# Editing a nanobody against a MarR family regulator

A helix-borne glutamate, a point of negative charge near several leucines, marks this site on a MarR family transcriptional regulator from Actinomycetes. Every structure and effect described here is computed, with no laboratory measurement behind it.

Target: MCVPPATSARRPDPGRSEEARRVTRALRRYATESDLYVAAAGRESAMHRTDLNGLALVMDLGLQGEPATPGRLSATMQLSAPATSAMLDRLERQGHVTRTPHPEDRRSVVVGVTEHALDVGGRMFARLAAHLAPVLDGRTDEELALIATFLEEVGEATGAARRDVAAADD

Starting nanobody: DVQLVESGGGVVQPGGSLRLSCVASGYTDGIILTGWYRQAPGKEREKVAHIFNYGVTDYADSAKGRFTISRDESKNTVYLQMNSLRPEDTAAYYCRAREIVWGSDYWGQGTLVTVSS

Predicted starting complex, target first:
């Protein structure tokens, strides 16, 4: 769906509650702060944004128990094969990833994070974890379950929108 | 939080075998790395083996060829199969799990392995 033109005037929305608008503003602020935090942490670690994104994706696939292959990384990140290879070369040279033969397809490789990458990630997020801990500790388990479900749905909706943008280029 | 419970330690003769188990419980879906460490009396704790939840393994030189780390996801359990045991393998063996998001390490209480003639 097209994004409305930017204007200084607020459009009427009698069907949307003030709390829904408050949530939308909070998500926008969170996204902005998250981007600024990653940029700051990236500068401290001297890593390019593409390499951080690639490393994060390898970690996410690892959490799912799925092999990260160069083809999957290329497709998901919408990078060319040469750009994917260059990214993986840099990450491996920096000690963040390894490439090992795929157990079921020897012509393919599995990309995995190293413990060094986990150490770097842990340091990058340590300050954030310290600030988030009291926010989380101030909530009941029922409240956290509701928040987690909502954030998972927002993440899925954001991913769907991103894929729609990518498909529109065809 | 995550709790880790080790089992399978004991007394064995040189050349013998033991299988250690580490069962994880609690909030485990952020764990990406599980491993075994050991500490002999008067020594620093040292890595024995790691396994990532995508199956890649890493071994200390002293463990290569004799020890095998493996994972059973359905049971939230990581195993260390120890073969051809030597007196220098005598130690308390600890399970370690590492969370990706918070960077937290979790440790079990340990299980004793004694290799003696």
């Amino acid at each position: 769906m097209c994004v409305p033109p930017a204007t200084s005037a607020r459009r009427p929305d009698p069907g949307r509650s003030e709390e829904a608008r408050r949530v939308t503003r909070a998500l926008r602020r969170y996204a902005t702060e998250s981007d600024l935090y990653v940029a700051a942490a990236g500068r401290e670690s001297a890593m390019h944004r593409t390499d951080l994104n690639g490393l994060a994706l390898v970690m996410d696939l690892g959490l799912q128990g799925e092999p990260a292959t160069p083809g999957r990384l290329s497709a998901t990140m919408q990078l060319s094969a040469p750009a994917t290879s260059a990214m993986l070369d840099r990450l491996e040279r920096q000690g963040h990833v390894t490439r090992t033969p795929h157990p079921e397809d020897r012509r393919s490789v599995v990309v995995g994070v190293t413990e060094h990458a986990l150490d770097v990630g842990g340091r990058m997020f340590a300050r954030l974890a310290a600030h988030l801990a009291p926010v989380l500790d101030g909530r009941t388990d029922e409240e956290l379950a509701l928040i987690a479900t909502f954030l998972e749905e927002v993440g899925e909706a954001t991913g769907a929108a991103r894929r729609d943008v990518a498909a529109a280029d065809d | 939080d995550v709790q880790l419970v080790e089992s399978g330690g004991g007394v064995v003769q040189p050349g013998g075998s033991l299988r250690l188990s580490c069962v994880a419980s609690g909030y485990t879906d952020g764990i990406i790395l599980t491993g075994w460490y050991r500490q002999a009396p008067g020594k620093e704790r040292e890595k024995v083996a790691h396994i990532f939840n995508y199956g890649v393994t890493d071994y200390a030189d002293s463990a290569k060829g004799r020890f095998t780390i493996s994972r059973d996801e359905s049971k939230n359990t990581v195993y260390l199969q120890m073969n051809s045991l030597r007196p220098e393998d005598t130690a308390a063996y600890y399970c370690r799990a590492r969370e990706i998001v918070w960077g937290s390490d979790y440790w079990g209480q340990g299980t004793l392995v004694t290799v003696s003639s």

Numbering is sequential along each chain, not by an antibody scheme. Edits always refer to the binder, and each round modifies the best design so far, called the template.

At the start, the binder's R96 and R98 form salt bridges with that glutamate, target E115. Its I32 and I100 lie against target leucines, while Y54 reaches a target strand at G112 and V113.

## Round 1: I32M/Y54M/R98Y/I100M

What do three methionines and a tyrosine do across the binding loops?

Result: They are predicted to be harmful. Y98 gives up the salt bridges to target E115 and D119, and M54 lacks the hydrogen bond to target V113's backbone. M32 reaches further, to target G62 and L63, but this apparently cannot compensate.

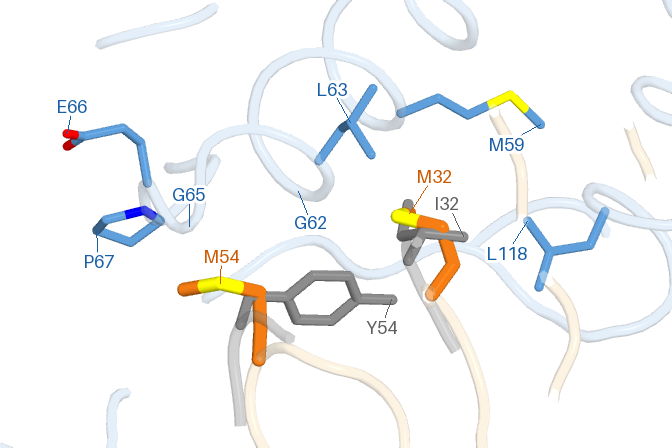
Y54M and I32M near target G62, L63 and L118, with old side chains gray, new ones orange and target residues blue. Each close-up shows one of several predicted models, with close polar atoms joined by dashes; the description keeps to bonds found in a majority of the models.

## Round 2: F52Y/Y54Q/R96F/V101W

How does the template take these changes to CDR2 and CDR3?

Result: The prediction is strongly deleterious, with no reliable placement of the binder. Removing R96's charge from target E115 and Y54's ring from the strand are plausible, unseparated causes.

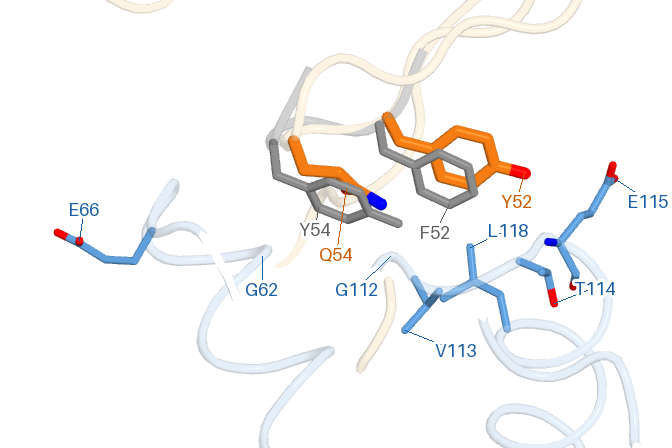
Y54Q and F52Y with target G112, V113, T114 and E115.

## Round 3: I32Y

What happens with a tyrosine in CDR1 at position 32?

Result: It is predicted to be neutral and is not kept. Y32 still touches target L118 and adds a hydrogen bond to target V113's backbone. The binder's N53 loses its bond to target L63, perhaps cancelling the gain.

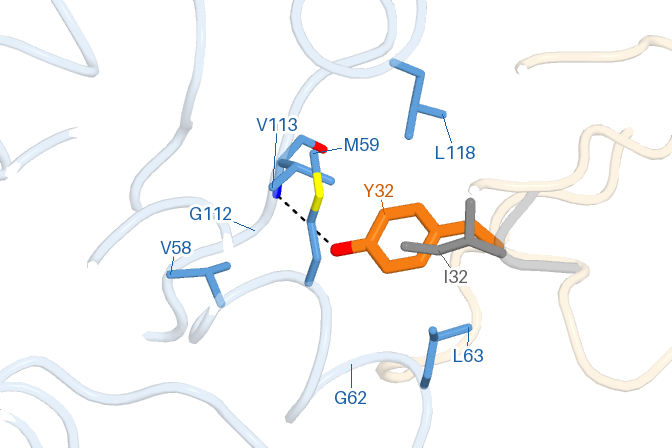
I32Y among target L63, V113 and L118.

## Round 4: L33S/N53R/Y54R/I100L

What follows from two CDR2 arginines, a serine and a leucine?

Result: This set is predicted to be very harmful. The binding arrangement is too uncertain to read, though charged arginines may suit the uncharged surface around target G62 and L63 poorly.

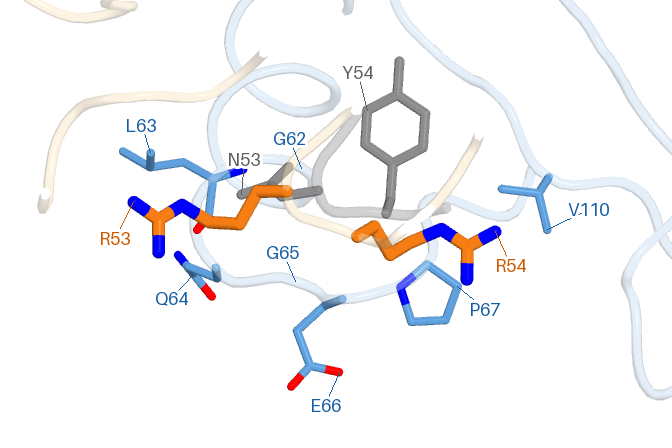
Y54R and N53R near target G62, L63 and E66.

## Round 5: I100V

Does one carbon fewer matter at this CDR3 position?

Result: The edit is predicted to be harmless, without earning a place in the template. Valine covers the same target M59, L63 and L118, suggesting that either branched hydrophobe fits. The binder's N53 loses its backbone bonds to the target, while I32 gains contact with target L63.

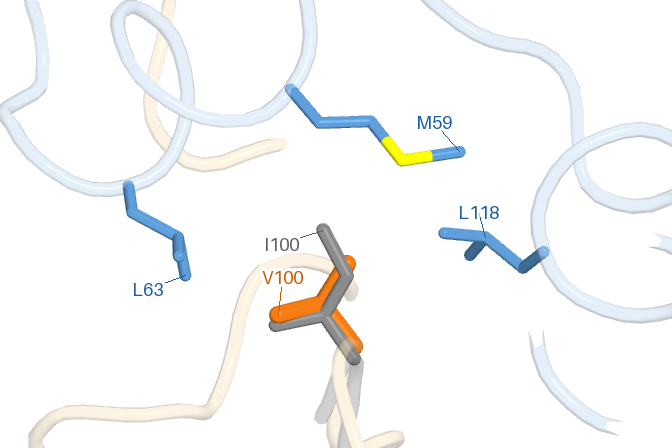
I100V against target M59, L63 and L118.

## Round 6: I32L/L33Q/H50D/Y54N

How does a more polar binding face fare?

Result: It is predicted to be severely deleterious, and no dependable complex emerges. D50 would put negative charge near target E115, and N54 lacks the ring that lies on target G112. Either could contribute.

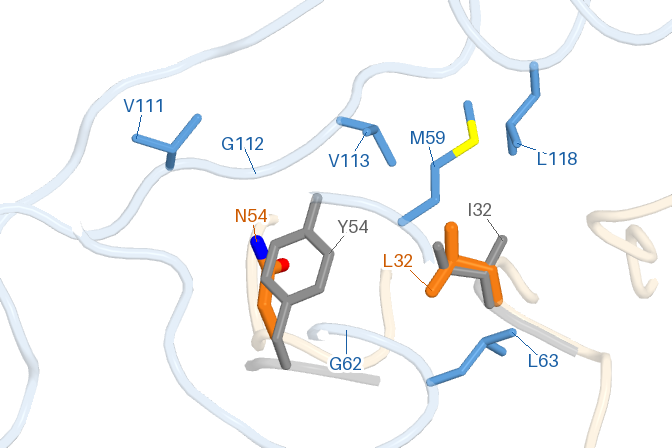
I32L and Y54N with target L63, G112, V113 and L118.

## Round 7: F52N

What if a small amide replaces this CDR2 ring?

Result: The single edit is predicted to be very harmful. F52 rests on target T114 in a loop, and with asparagine the binder finds no convincing position. The ring's bulk or hydrophobicity probably matters more than this modest contact suggests.

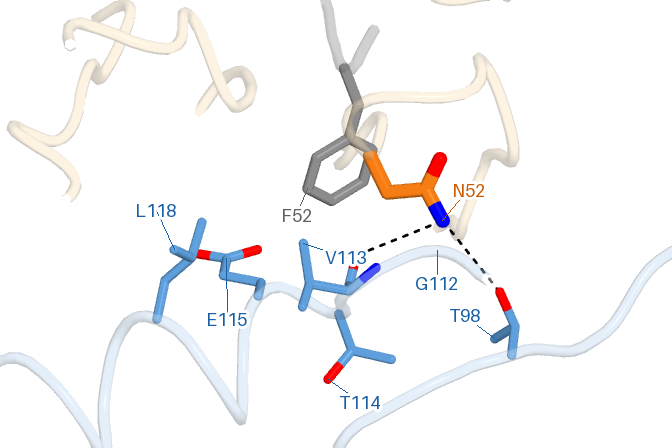
F52N beside target T114 and E115.

## Round 8: V101T

What does a hydroxyl do at position 101 of CDR3?

Result: A neutral effect is predicted, and valine stays. Neither side chain makes lasting contact with the target, which probably explains the indifference.

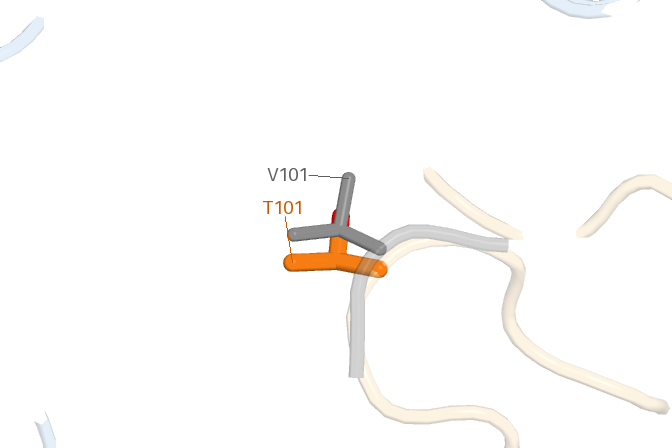
V101T, with no target residue close enough to draw.

## Round 9: R98Q

Can glutamine stand in for this CDR3 arginine?

Result: The swap is predicted to be deleterious. Q98 still touches target L118 but loses the hydrogen bond to its backbone and the salt bridges to target E115 and D119. This acidic stretch of helix appears to favor a positive partner.

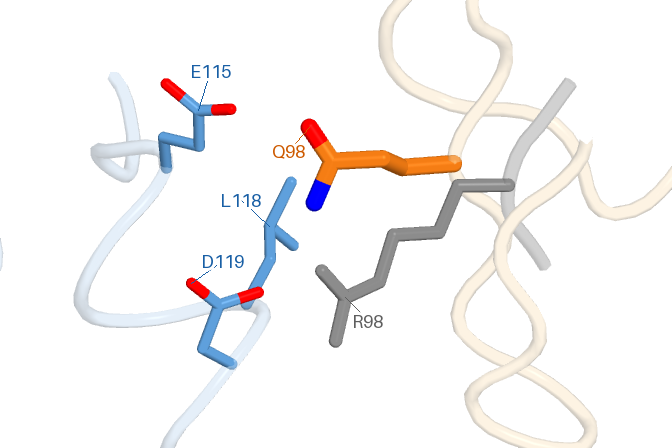
R98Q facing target E115, L118 and D119.

## Round 10: I32Y/H50N/E99D/I100V

What happens when two earlier edits are joined by H50N and E99D?

Result: The combination is predicted to be beneficial and becomes the template. Y32 bonds to target V113's backbone and now also lies against target M59 and L63, which V100 continues to cover. N50 only grazes target E115, and D99 has no stable contact.

The smaller valine may leave room for tyrosine. However, both edits are predicted to be neutral alone and the other two are never isolated, so none can claim the credit.

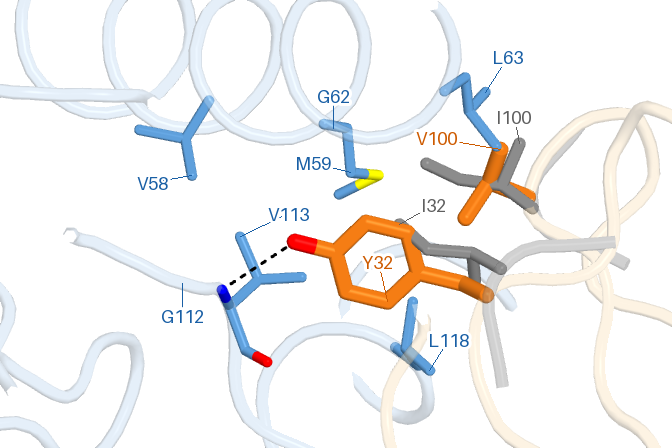
I32Y and I100V around target M59, L63, V113 and L118.

## Round 11: Y32F

Does the new template's Y32 need its hydroxyl?

Result: Removing it is predicted to be harmful. F32 keeps the hydrophobic contacts and adds target G62, but cannot bond to target V113's backbone. That hydrogen bond therefore seems valuable in this template.

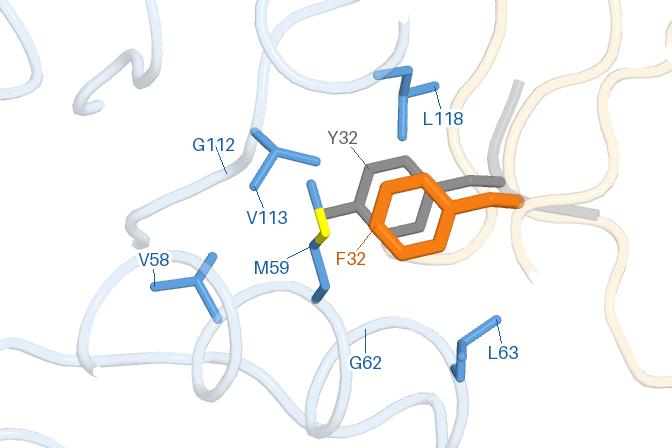
Y32F near target M59, L63, V113 and L118.

## Round 12: G30R/F52Y/R96K/R98M

What comes of rearranging the positive charges and adding a hydroxyl?

Result: These edits are predicted to be deleterious. K96 preserves a salt bridge to target E115, Y52 bonds to that residue's backbone, and R30 makes no sustained contact. M98 loses both of arginine's salt bridges, a likely cost given round 9.

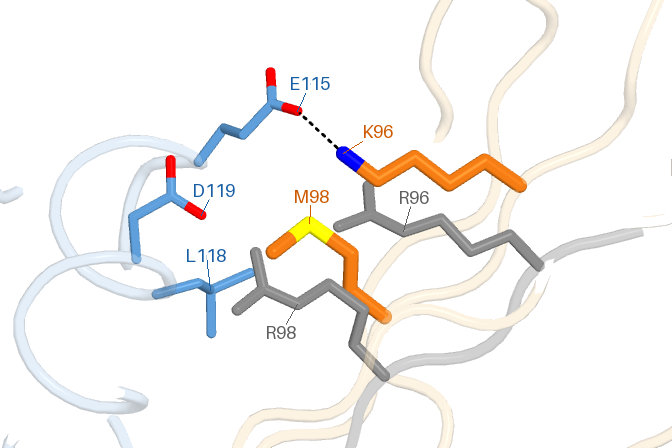
R98M and R96K with target E115, L118 and D119.

## Round 13: L33P/N50A/Y54T/R96T

How do a proline and three smaller side chains perform?

Result: Great harm is predicted, leaving no trustworthy arrangement. The edits remove R96's charge near target E115 and Y54's ring at the target strand, and proline may distort CDR1. Their shares cannot be separated.

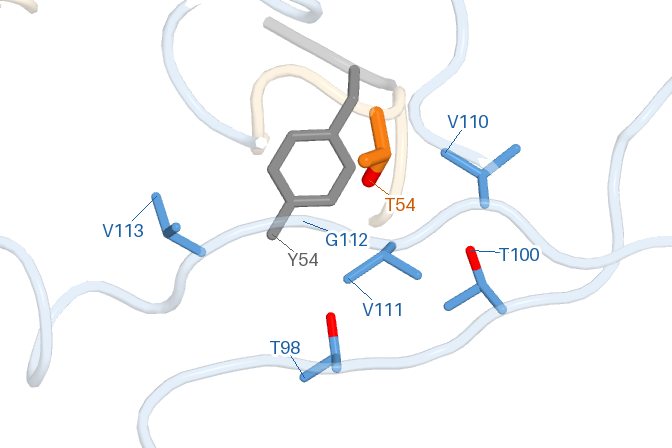
Y54T, laid onto the earlier design's pose, near target G112 and V113.

## Round 14: Y32F/Y54K/D99E/V100E

What is the effect of new charges at 54 and 100, with two conservative swaps?

Result: The variant is predicted to be strongly deleterious, and its placement is unresolved. E100 would press a charge against hydrophobic target M59 and L63. Both tyrosines that bond to target V113 are also gone.

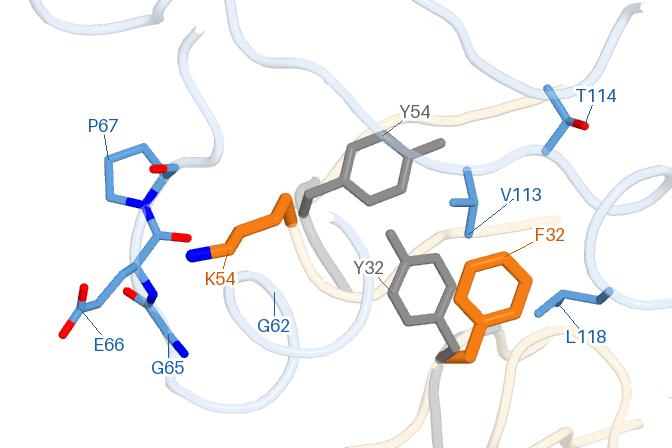
Y32F and Y54K, laid onto the earlier design's pose, near target G62, V113 and L118.

## Round 15: D29E/Y32A/Y54M/R98I

What if nonpolar residues replace two tyrosines and an arginine, alongside D29E?

Result: This is predicted to be very harmful. A32 retains only target L118, M54 leaves the strand for target G62 and G65 to P67, and I98 forms no salt bridges. The binder's K47 and Y37 engage target E115, apparently without offsetting those losses.

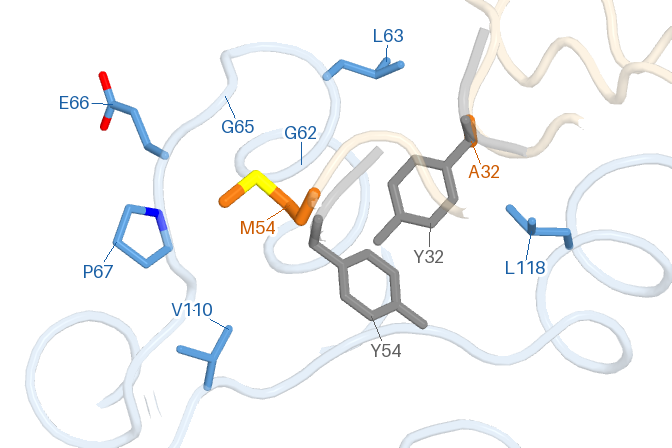
Y32A and Y54M with target G62, E66, P67 and L118.

## Round 16: L33W/F52D/N53M/R96N

How does the interface respond to added bulk, a new acid and one arginine fewer?

Result: A severely deleterious effect is predicted, with no credible docking position. D52 removes the ring examined in round 7 and brings negative charge toward target E115 just as R96's positive charge disappears. That may be enough, although no edit is tested alone.

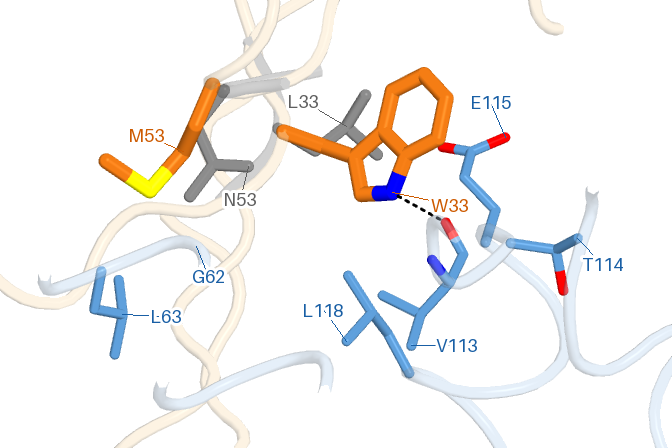
L33W and N53M near target G62, L63, E115 and L118.

## Round 17: N53V

What does valine do in place of this CDR2 asparagine?

Result: It is predicted to be helpful and is carried forward. V53 touches target G62 as N53 does, while the binder's F52 and Y54 gain packing against target E115 and V113, respectively. N53 makes no hydrogen bond to the target in this template, so valine may settle the loop at little cost. The binder's D58 also comes near target E115, a potentially repulsive pairing.

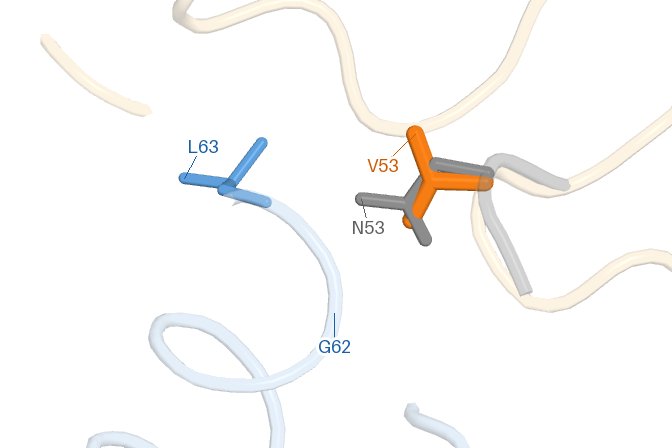
N53V beside target G62 and L63.

## The final design

The best design carries I32Y/H50N/N53V/E99D/I100V. It is predicted to be far better than the start, with moderate confidence in the modelled interface.

Final nanobody: DVQLVESGGGVVQPGGSLRLSCVASGYTDGIYLTGWYRQAPGKEREKVANIFVYGVTDYADSAKGRFTISRDESKNTVYLQMNSLRPEDTAAYYCRARDVVWGSDYWGQGTLVTVSS

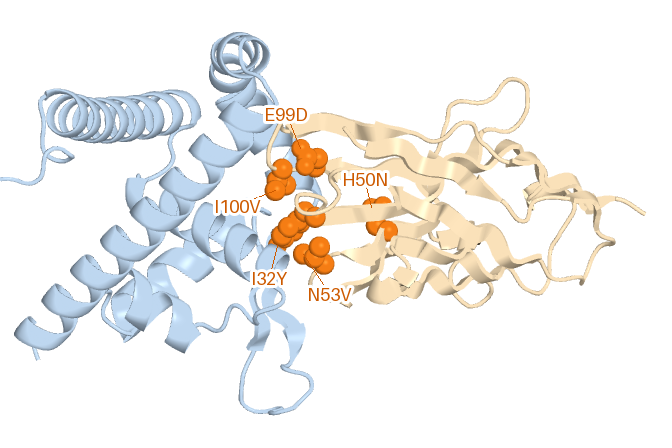
The whole final complex, with the target pale blue, the binder pale orange and side chains that differ from the start as orange spheres.

## What this target wants

The predictions favor positive charge facing target E115 and D119. The binder's R98 bridges both, while R96 and framework K47 pair with E115 and N50 hydrogen-bonds to it.

At the hydrophobic patch of target M59, L63 and L118, they favor a small branched residue at binder position 100 beside a tyrosine at 32, whose hydroxyl reaches target V113's backbone. In CDR2, they favor F52's ring on target T114, valine at 53 against target G62, and Y54 on the strand. The binder's W102 covers target A129, A133 and L136, though its importance is untested.

The predictions argue against neutralizing R98, replacing F52 with a small polar residue, or removing Y32's hydroxyl. Replacing Y54 or stripping R96's charge also looks risky, but that evidence comes only from combined edits.